# A helical minibinder against a Xenorhabdus tetratricopeptide repeat protein

The target is a tetratricopeptide repeat-containing protein from Xenorhabdus, or possibly one domain of it. All structures and outcomes here are computed predictions, and none comes from an assay.

Target sequence: MSQLEPTDCIDCQNILRHWIEFQLVDEEGKPLVGVPYKIHARAFNAARRDDFNKVTAIINGGFTGYTDRLNKLRTAITVLKAGHLNQLLEDERFEFTRSSIYNNPINSFAWGLWHDSGTTQHGPVKNRDEALRGYERAQELLAASPFPEKQLDKKIYEIKKRNVPNYINERIAVLRRVAERESRERRGN

Starting binder: DKEEKKKKFKKIFKEFLEKLAKAIKKRKLSKEEKEKAKRFLINLYLIYASFFDGFDEKFLKKLFKEV

Structure prediction before any mutation:
């Protein structure tokens, strides 16, 4: 709480607060963008902290669409001739460990799923190392703080929460076996 | 109707971003703080940009000048 952000001025906070109260609704009174008011506020706070991965997780409920959002960022950088801000275009992702998604078990699990080509939730670019990083971190977080019992029958990503730890164990085992097999093949004659 | 609500949302969202940029400008920011503010405005715009089916290049340039 010791360092002010550029948006910490009274006018900025009033403008942000006023916008957070705003809601876009369709003819039936449902949010037109499909995003509840409270999710908008969470996404704005993540954007204020320059946490691209967390914004994605909030808005998309995971990382579906992550590549599209990165491409749009690259387009914005190009249009604005803001190449000096372009550290974000050197690879296909922002650093997993430098985002608050790293400390959220559902977000970390989703990171694993997005990079794991063996899932229905995977993105267009598979990356076994990133899949393992997401899964192993989610496993670590869930070991320390399991899902509350009242949530165990609820699903995330079509998987009941009670089944998520076992699902993670199975995916890690598969990915490690594939990695070991590929390593042997590269060294073999 | 649905298209009219999207049009209204686009207008209000752009007005919000313009107001925010102007409020930020009043703060005599350092170079580093301006860079953070620019990243923040881009991040905010991108939350909704895919929803609007395209980039409003002219608006983005205007917004960046105000910071």
């Amino acid at each position: 709480m010791s360092q002010l952000e550029p948006t910490d001025c009274i006018d900025c906070q009033n403008i942000l607060r006023h916008w957070i109260e705003f809601q876009l609704v369709d003819e039936e009174g449902k949010p037109l963008v499909g995003v509840p008011y409270k999710i908008h506020a969470r996404a704005f706070n993540a954007a204020r902290r320059d946490d691209f991965n967390k914004v994605t997780a909030i808005i998309n409920g995971g990382f579906t669409g992550y590549t599209d959002r990165l491409n749009k960022l690259r387009t914005a950088i190009t249009v604005l001739k803001a190449g000096h801000l372009n550290q974000l275009l050197e690879d296909e992702r922002f650093e997993f460990t430098r985002s608050s998604i790293y400390n959220n078990p559902i977000n970390s699990f989703a990171w694993g799923l997005w990079h794991d080509s063996g899932t229905t939730q995977h993105g267009p670019v598979k990356n076994r190392d990133e899949a393992l990083r997401g899964y192993e971190r989610a496993q670590e977080l869930l070991a320390a703080s399991p899902f509350p019992e009242k949530q165990l029958d609820k699903k995330i990503y079509e998987i009941k929460k009670r089944n998520v730890p076992n699902y993670i164990n199975e995916r890690i085992a598969v990915l490690r076996r594939v990695a070991e097999r590929e390593s042997r093949e590269r060294r073999g004659n | 109707d649905k298209e009219e609500k999207k049009k209204k949302f686009k207008k209000i969202f752009k007005e919000f971003l313009e107001k925010l940029a102007k409020a930020i400008k009043k703060r005599k920011l350092s170079k580093e703080e301006k860079e953070k503010a620019k990243r923040f405005l881009i991040n905010l715009y991108l939350i909704y940009a895919s929803f609007f089916d395209g980039f409003d290049e002219k608006f983005l340039k205007k917004l960046f000048k105000e910071v």

The 67-residue binder meets the target with three helices. Its first helix lays Phe9, Ile12, Phe13 and Phe16 around target Trp19. Its second runs along target Phe44, Ala47 and Asp50, while the following loop and third helix cover the target's helical stretch from Lys72 to Leu80.

Each round makes one substitution in the parent, meaning the best design so far, and compares the variant with it.

## Round 1: Leucine 46 to histidine

The variant with histidine in place of leucine 46 has far weaker predicted binding than the parent. In the binder's second helix, Leu46 rests against target Lys72 and Leu73. Histidine keeps Leu73 and adds a backbone hydrogen bond with target Arg69, but loses Lys72. A polar ring probably suits this partly greasy surface poorly, and the new bond does not compensate.

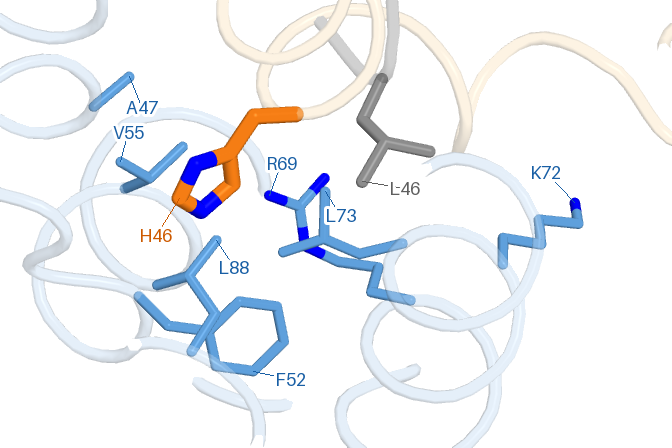
Leucine 46 to histidine near target Arg69, Lys72 and Leu73, with the old side chain gray, the new one orange and target residues blue. The close-ups each come from a single predicted structure, whose polar contacts are dashed; the text follows the consensus of the predictions, so the two can differ.

## Round 2: Lysine 5 to phenylalanine

With lysine 5 changed to phenylalanine, the design is predicted to be an inferior binder. Lys5, early in the first helix, lies against target Asp26, whereas the ring contacts Leu24, Leu32 and Val33 in the same target loop. Giving up a positive charge beside an aspartate may cost more than the hydrophobic contact returns.

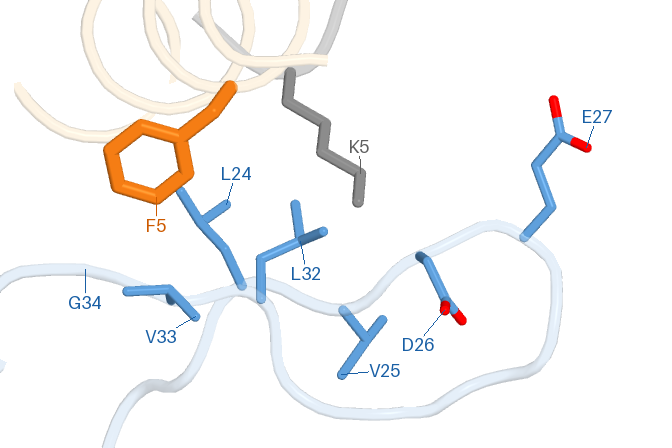
Lysine 5 to phenylalanine beside target Leu24, Asp26, Leu32 and Val33.

## Round 3: Phenylalanine 55 to glutamine

Changing phenylalanine 55 to glutamine probably leaves the binder holding the target less tightly in the model. From the loop after the second helix, Phe55 covers target Lys72, Thr75 and Ala76. Glutamine finds no lasting partner, which suggests that this patch needs a broad nonpolar face.

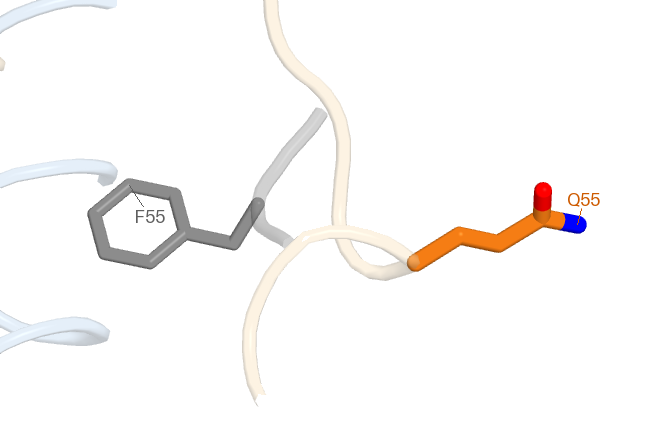
Phenylalanine 55 to glutamine, with the old binder overlaid on the new pose and no target residue near enough to draw.

## Round 4: Tyrosine 48 to valine

When tyrosine 48 becomes valine, predicted binding weakens sharply. Tyr48 extends from the second helix to hydrogen-bond with target His40 and lean on both His40 and Phe44. Valine keeps none of these contacts, presumably because it is too short and has no hydroxyl.

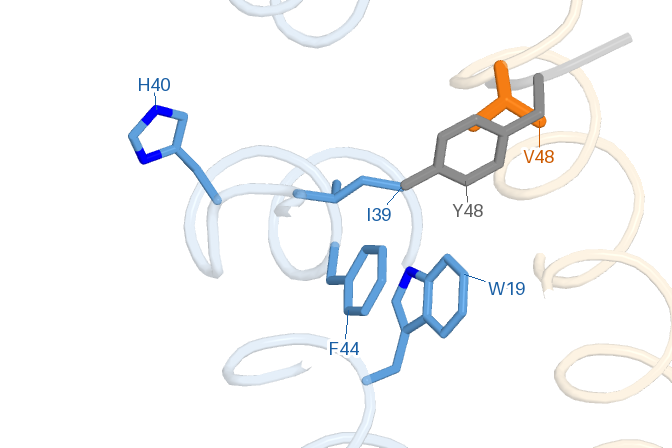
Tyrosine 48 to valine near target Trp19, Ile39, His40 and Phe44.

## Round 5: Phenylalanine 51 to isoleucine

For the variant with isoleucine in place of phenylalanine 51, computed binding is stronger than the parent's. Phe51, at the end of the second helix, touches target Val33, while isoleucine only grazes His40. The local contacts do not explain the gain.

Elsewhere, binder Ser50 gains a hydrogen bond to target Arg69 and binder Leu60 reaches target Ala76, although the first helix gives up some contact. The smaller side chain may let the binder settle differently. This variant becomes the parent.

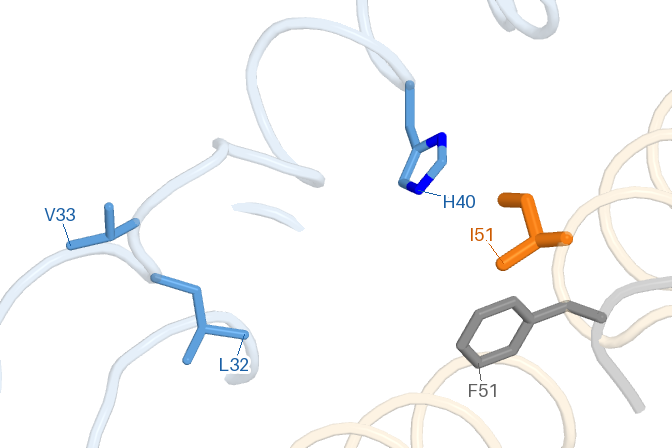
Phenylalanine 51 to isoleucine near target Leu32, Val33 and His40.

## Round 6: Isoleucine 51 to asparagine

With isoleucine 51 changed to asparagine, the modelled binder proves inferior. Asparagine merely brushes target Val33 and Val35, and the bond from binder Ser50 to target Arg69 disappears. Being smaller than phenylalanine is evidently not enough: the position seems to prefer a side chain that is both compact and nonpolar. Ile51 stays.

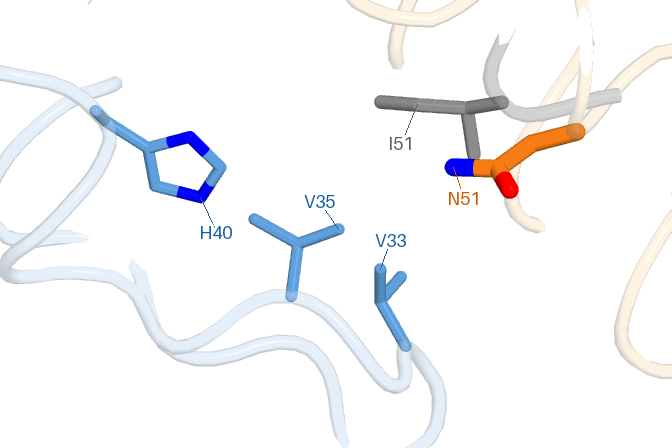
Isoleucine 51 to asparagine near target Val33, Val35 and His40.

## Round 7: Phenylalanine 40 to valine

Replacing phenylalanine 40 with valine is expected to leave the binder attached much less tightly. In the second helix, Phe40 spans target Thr7, Ala47 and Arg48, and valine retains only Arg48. The large ring likely fills a space between target segments that a short, branched side chain leaves open.

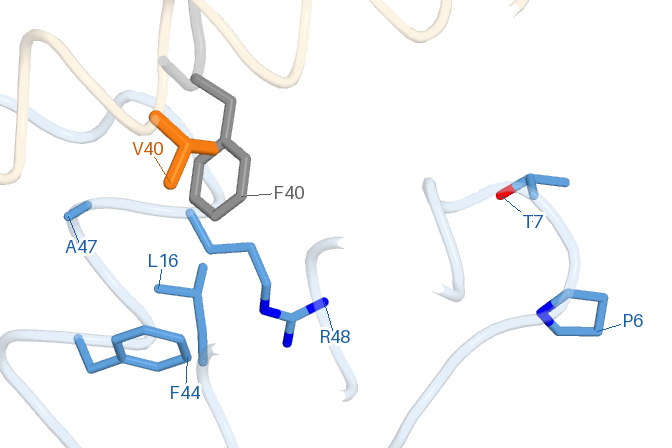
Phenylalanine 40 to valine among target Thr7, Phe44, Ala47 and Arg48.

## Round 8: Phenylalanine 55 to glutamate

When phenylalanine 55 becomes glutamate, the predicted hold on the target weakens greatly. Like glutamine, glutamate loses the ring's contacts with target Lys72, Thr75 and Ala76, and it forms no stable salt bridge with that lysine. Both results point to a need for nonpolar cover, and a charge may add the cost of shedding water.

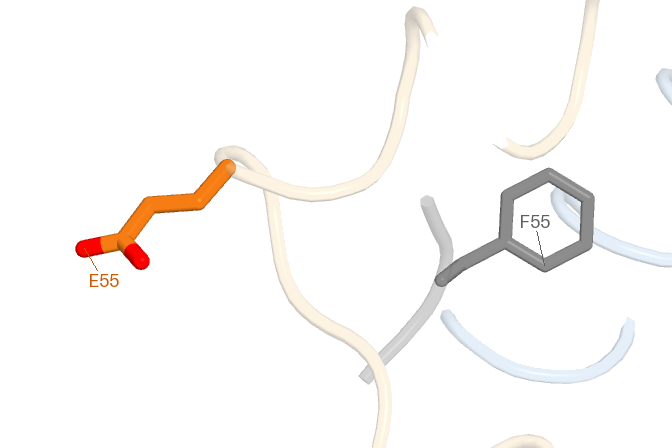
Phenylalanine 55 to glutamate, with the old binder overlaid on the new pose and no target residue close enough to show.

## Round 9: Leucine 44 to phenylalanine

The variant with phenylalanine in place of leucine 44 is predicted to bind far more weakly than the parent. Both side chains reach from the second helix to the target's own Phe44. However, binder Ser50 loses target Arg69 and binder Leu60 loses target Val79, hinting that the extra bulk disturbs how the helices sit.

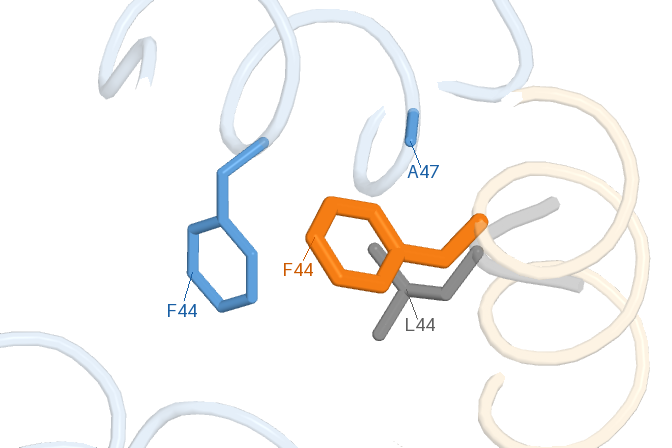
Binder leucine 44 to phenylalanine against target Phe44 and Ala47.

## Round 10: Isoleucine 42 to phenylalanine

With isoleucine 42 changed to phenylalanine, the design is computed to be a roughly equivalent binder. Ile42, in the second helix, touches target Leu80, and the ring extends this to Leu73, Ala76, Ile77, Leu85 and Leu88. Yet the pose shifts, and binder Lys5 and Phe9 lose target Leu32 and Leu24, respectively. Gains and losses may cancel, and the parent keeps Ile42.

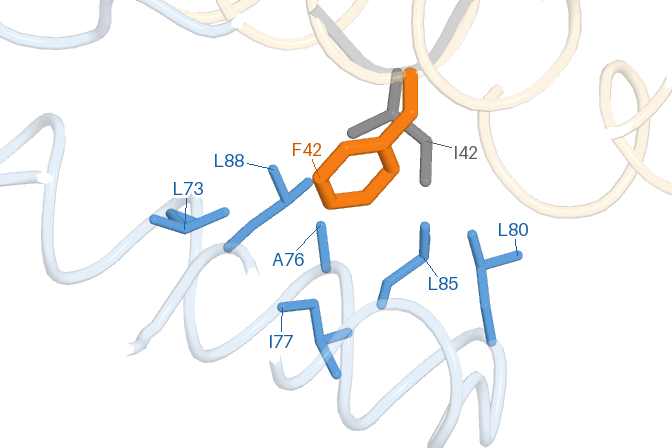
Isoleucine 42 to phenylalanine among target Leu73, Ile77, Leu80 and Leu85, with the old binder overlaid on the new pose.

## Round 11: Isoleucine 12 to threonine

Changing isoleucine 12 to threonine probably loosens binding in the model. Ile12 sits in the first helix against target Trp19, whereas threonine only skims Trp19 and Gln23. Threonine is similarly branched but smaller and more polar, so it likely covers the indole ring less well.

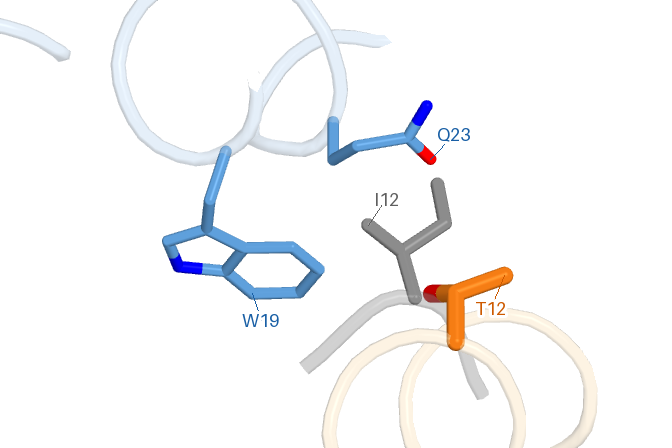
Isoleucine 12 to threonine beside target Trp19 and Gln23.

## Round 12: Glutamate 32 to tyrosine

When glutamate 32 becomes tyrosine, predicted binding stays about the same. Near the start of the second helix, Glu32 makes only glancing contact with target Met1, and tyrosine makes no consistent contact. The position appears too peripheral for a ring to help, and Glu32 is retained.

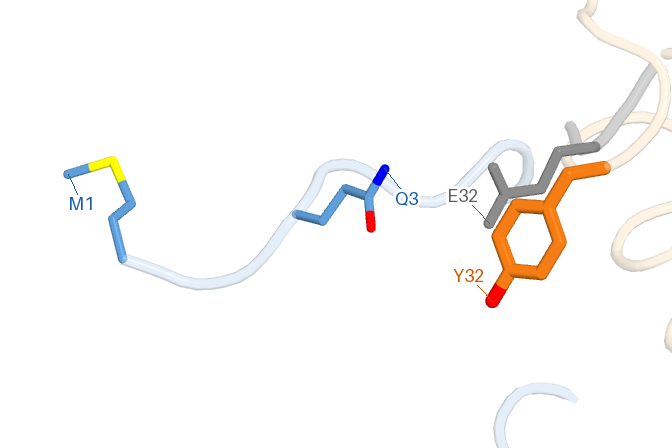
Glutamate 32 to tyrosine near target Met1 and Gln3.

## Round 13: Phenylalanine 16 to methionine

For the variant with methionine in place of phenylalanine 16, modelled binding is weaker than the parent's. From the first helix, Phe16 nestles among target Ile15, Leu16, Trp19 and Phe44, and methionine keeps only Trp19. Both are hydrophobic, so the difference probably lies in shape, with a flat, rigid ring filling the site better than a flexible chain.

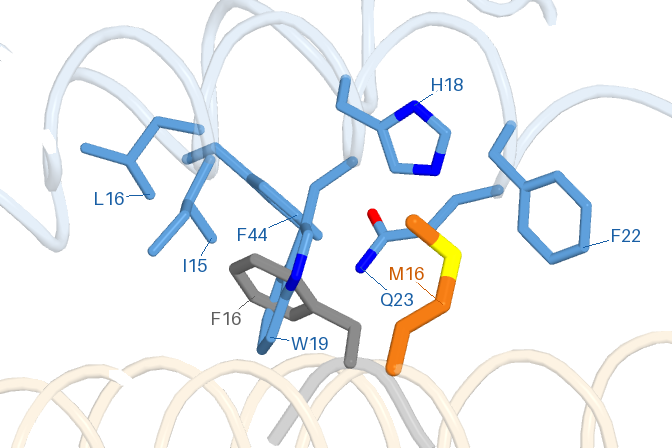
Phenylalanine 16 to methionine among target Ile15, Leu16, Trp19 and Phe44.

## Round 14: Leucine 60 to histidine

With leucine 60 changed to histidine, the predicted binder is far inferior. Leu60, in the third helix, fits against target Ala76, Val79 and Leu80. The variant has no reliably placed complex, so its contacts cannot be read, but a polar ring is plausibly a poor match for this aliphatic patch.

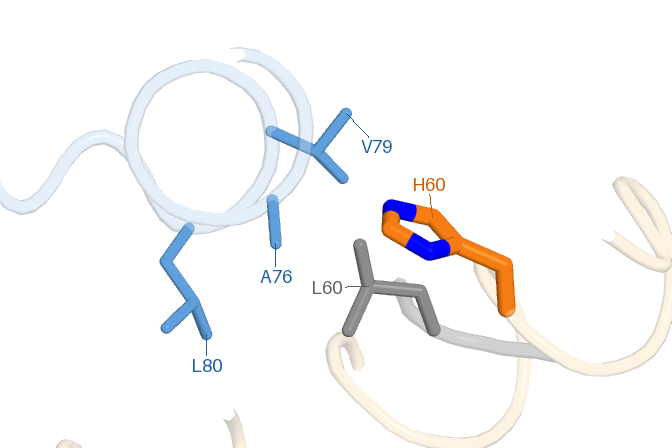
Leucine 60 to histidine near target Ala76, Val79 and Leu80.

## Round 15: Leucine 60 to alanine

Changing leucine 60 to alanine is expected to leave the binder holding on far less tightly. Again, its placement is too uncertain to interpret. Alanine is nonpolar and favors helices, but is probably too small to cover target Ala76, Val79 and Leu80. Together with histidine, it suggests that both leucine's size and its hydrophobicity matter.

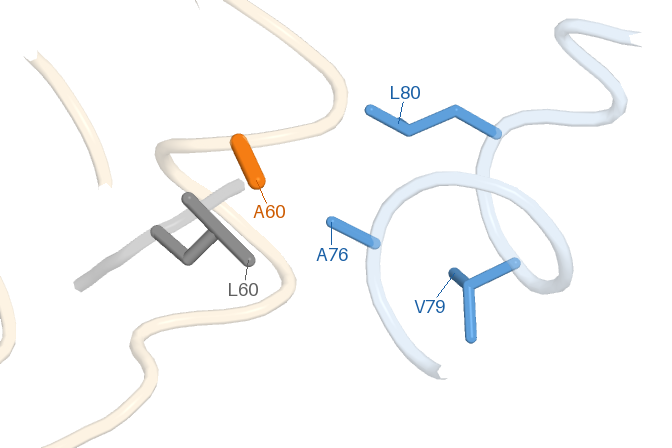
Leucine 60 to alanine near target Ala76, Val79 and Leu80.

## Round 16: Lysine 19 to arginine

When lysine 19 becomes arginine, predicted binding strengthens. Both side chains lie against target Ile15 from the first helix, and no new contact accounts for the gain. Arginine keeps the positive charge and may offer the isoleucine a broader surface, but that is conjecture. The substitution is carried forward.

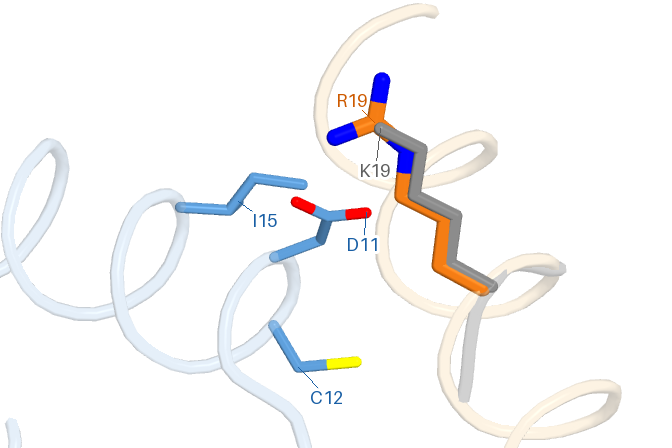
Lysine 19 to arginine near target Asp11, Cys12 and Ile15, with the old binder overlaid on the new pose.

## The resulting design

The best design combines phenylalanine 51 to isoleucine with lysine 19 to arginine. Its predicted binding is far better than that of the starting design, and its interface is modelled with confidence.

Final binder: DKEEKKKKFKKIFKEFLERLAKAIKKRKLSKEEKEKAKRFLINLYLIYASIFDGFDEKFLKKLFKEV

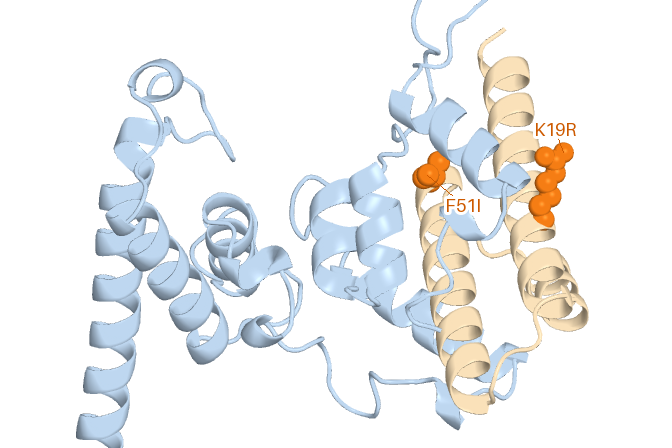
The final complex, with the target pale blue, the binder pale orange and the side chains that differ from the start shown as orange spheres.

## What the target asks of a binder

The predictions favor closely fitted hydrophobic side chains across the binder. Aromatic rings suit position 16 near target Ile15 and Phe44, position 40 against target Ala47 and Arg48, and position 55 over target Lys72, Thr75 and Ala76. Aliphatic side chains suit position 12 on target Trp19, position 44 on target Phe44, position 46 on target Leu73, and position 60 on target Ala76, Val79 and Leu80. Position 51 does best with isoleucine, which touches target Ile39 in the final model. Tyrosine is preferred to valine at 48, although its contact with target His40 does not persist in that model.

Among polar residues, the predictions favor arginine at 19 and lysine at 5, which ends in a salt bridge with target Asp26. Binder Arg39 and Asn43 pair with target Asp50, and binder Ser50 with target Arg69, though no substitution tests these three.

The changes to avoid are polar side chains at 12, 46, 51, 55 or 60, smaller or more flexible ones at 16, 40, 48 or 60, and extra bulk at 44. Added rings bring no predicted benefit at 32 or 42 and a penalty at 5, so touching more of the target does not by itself improve a design.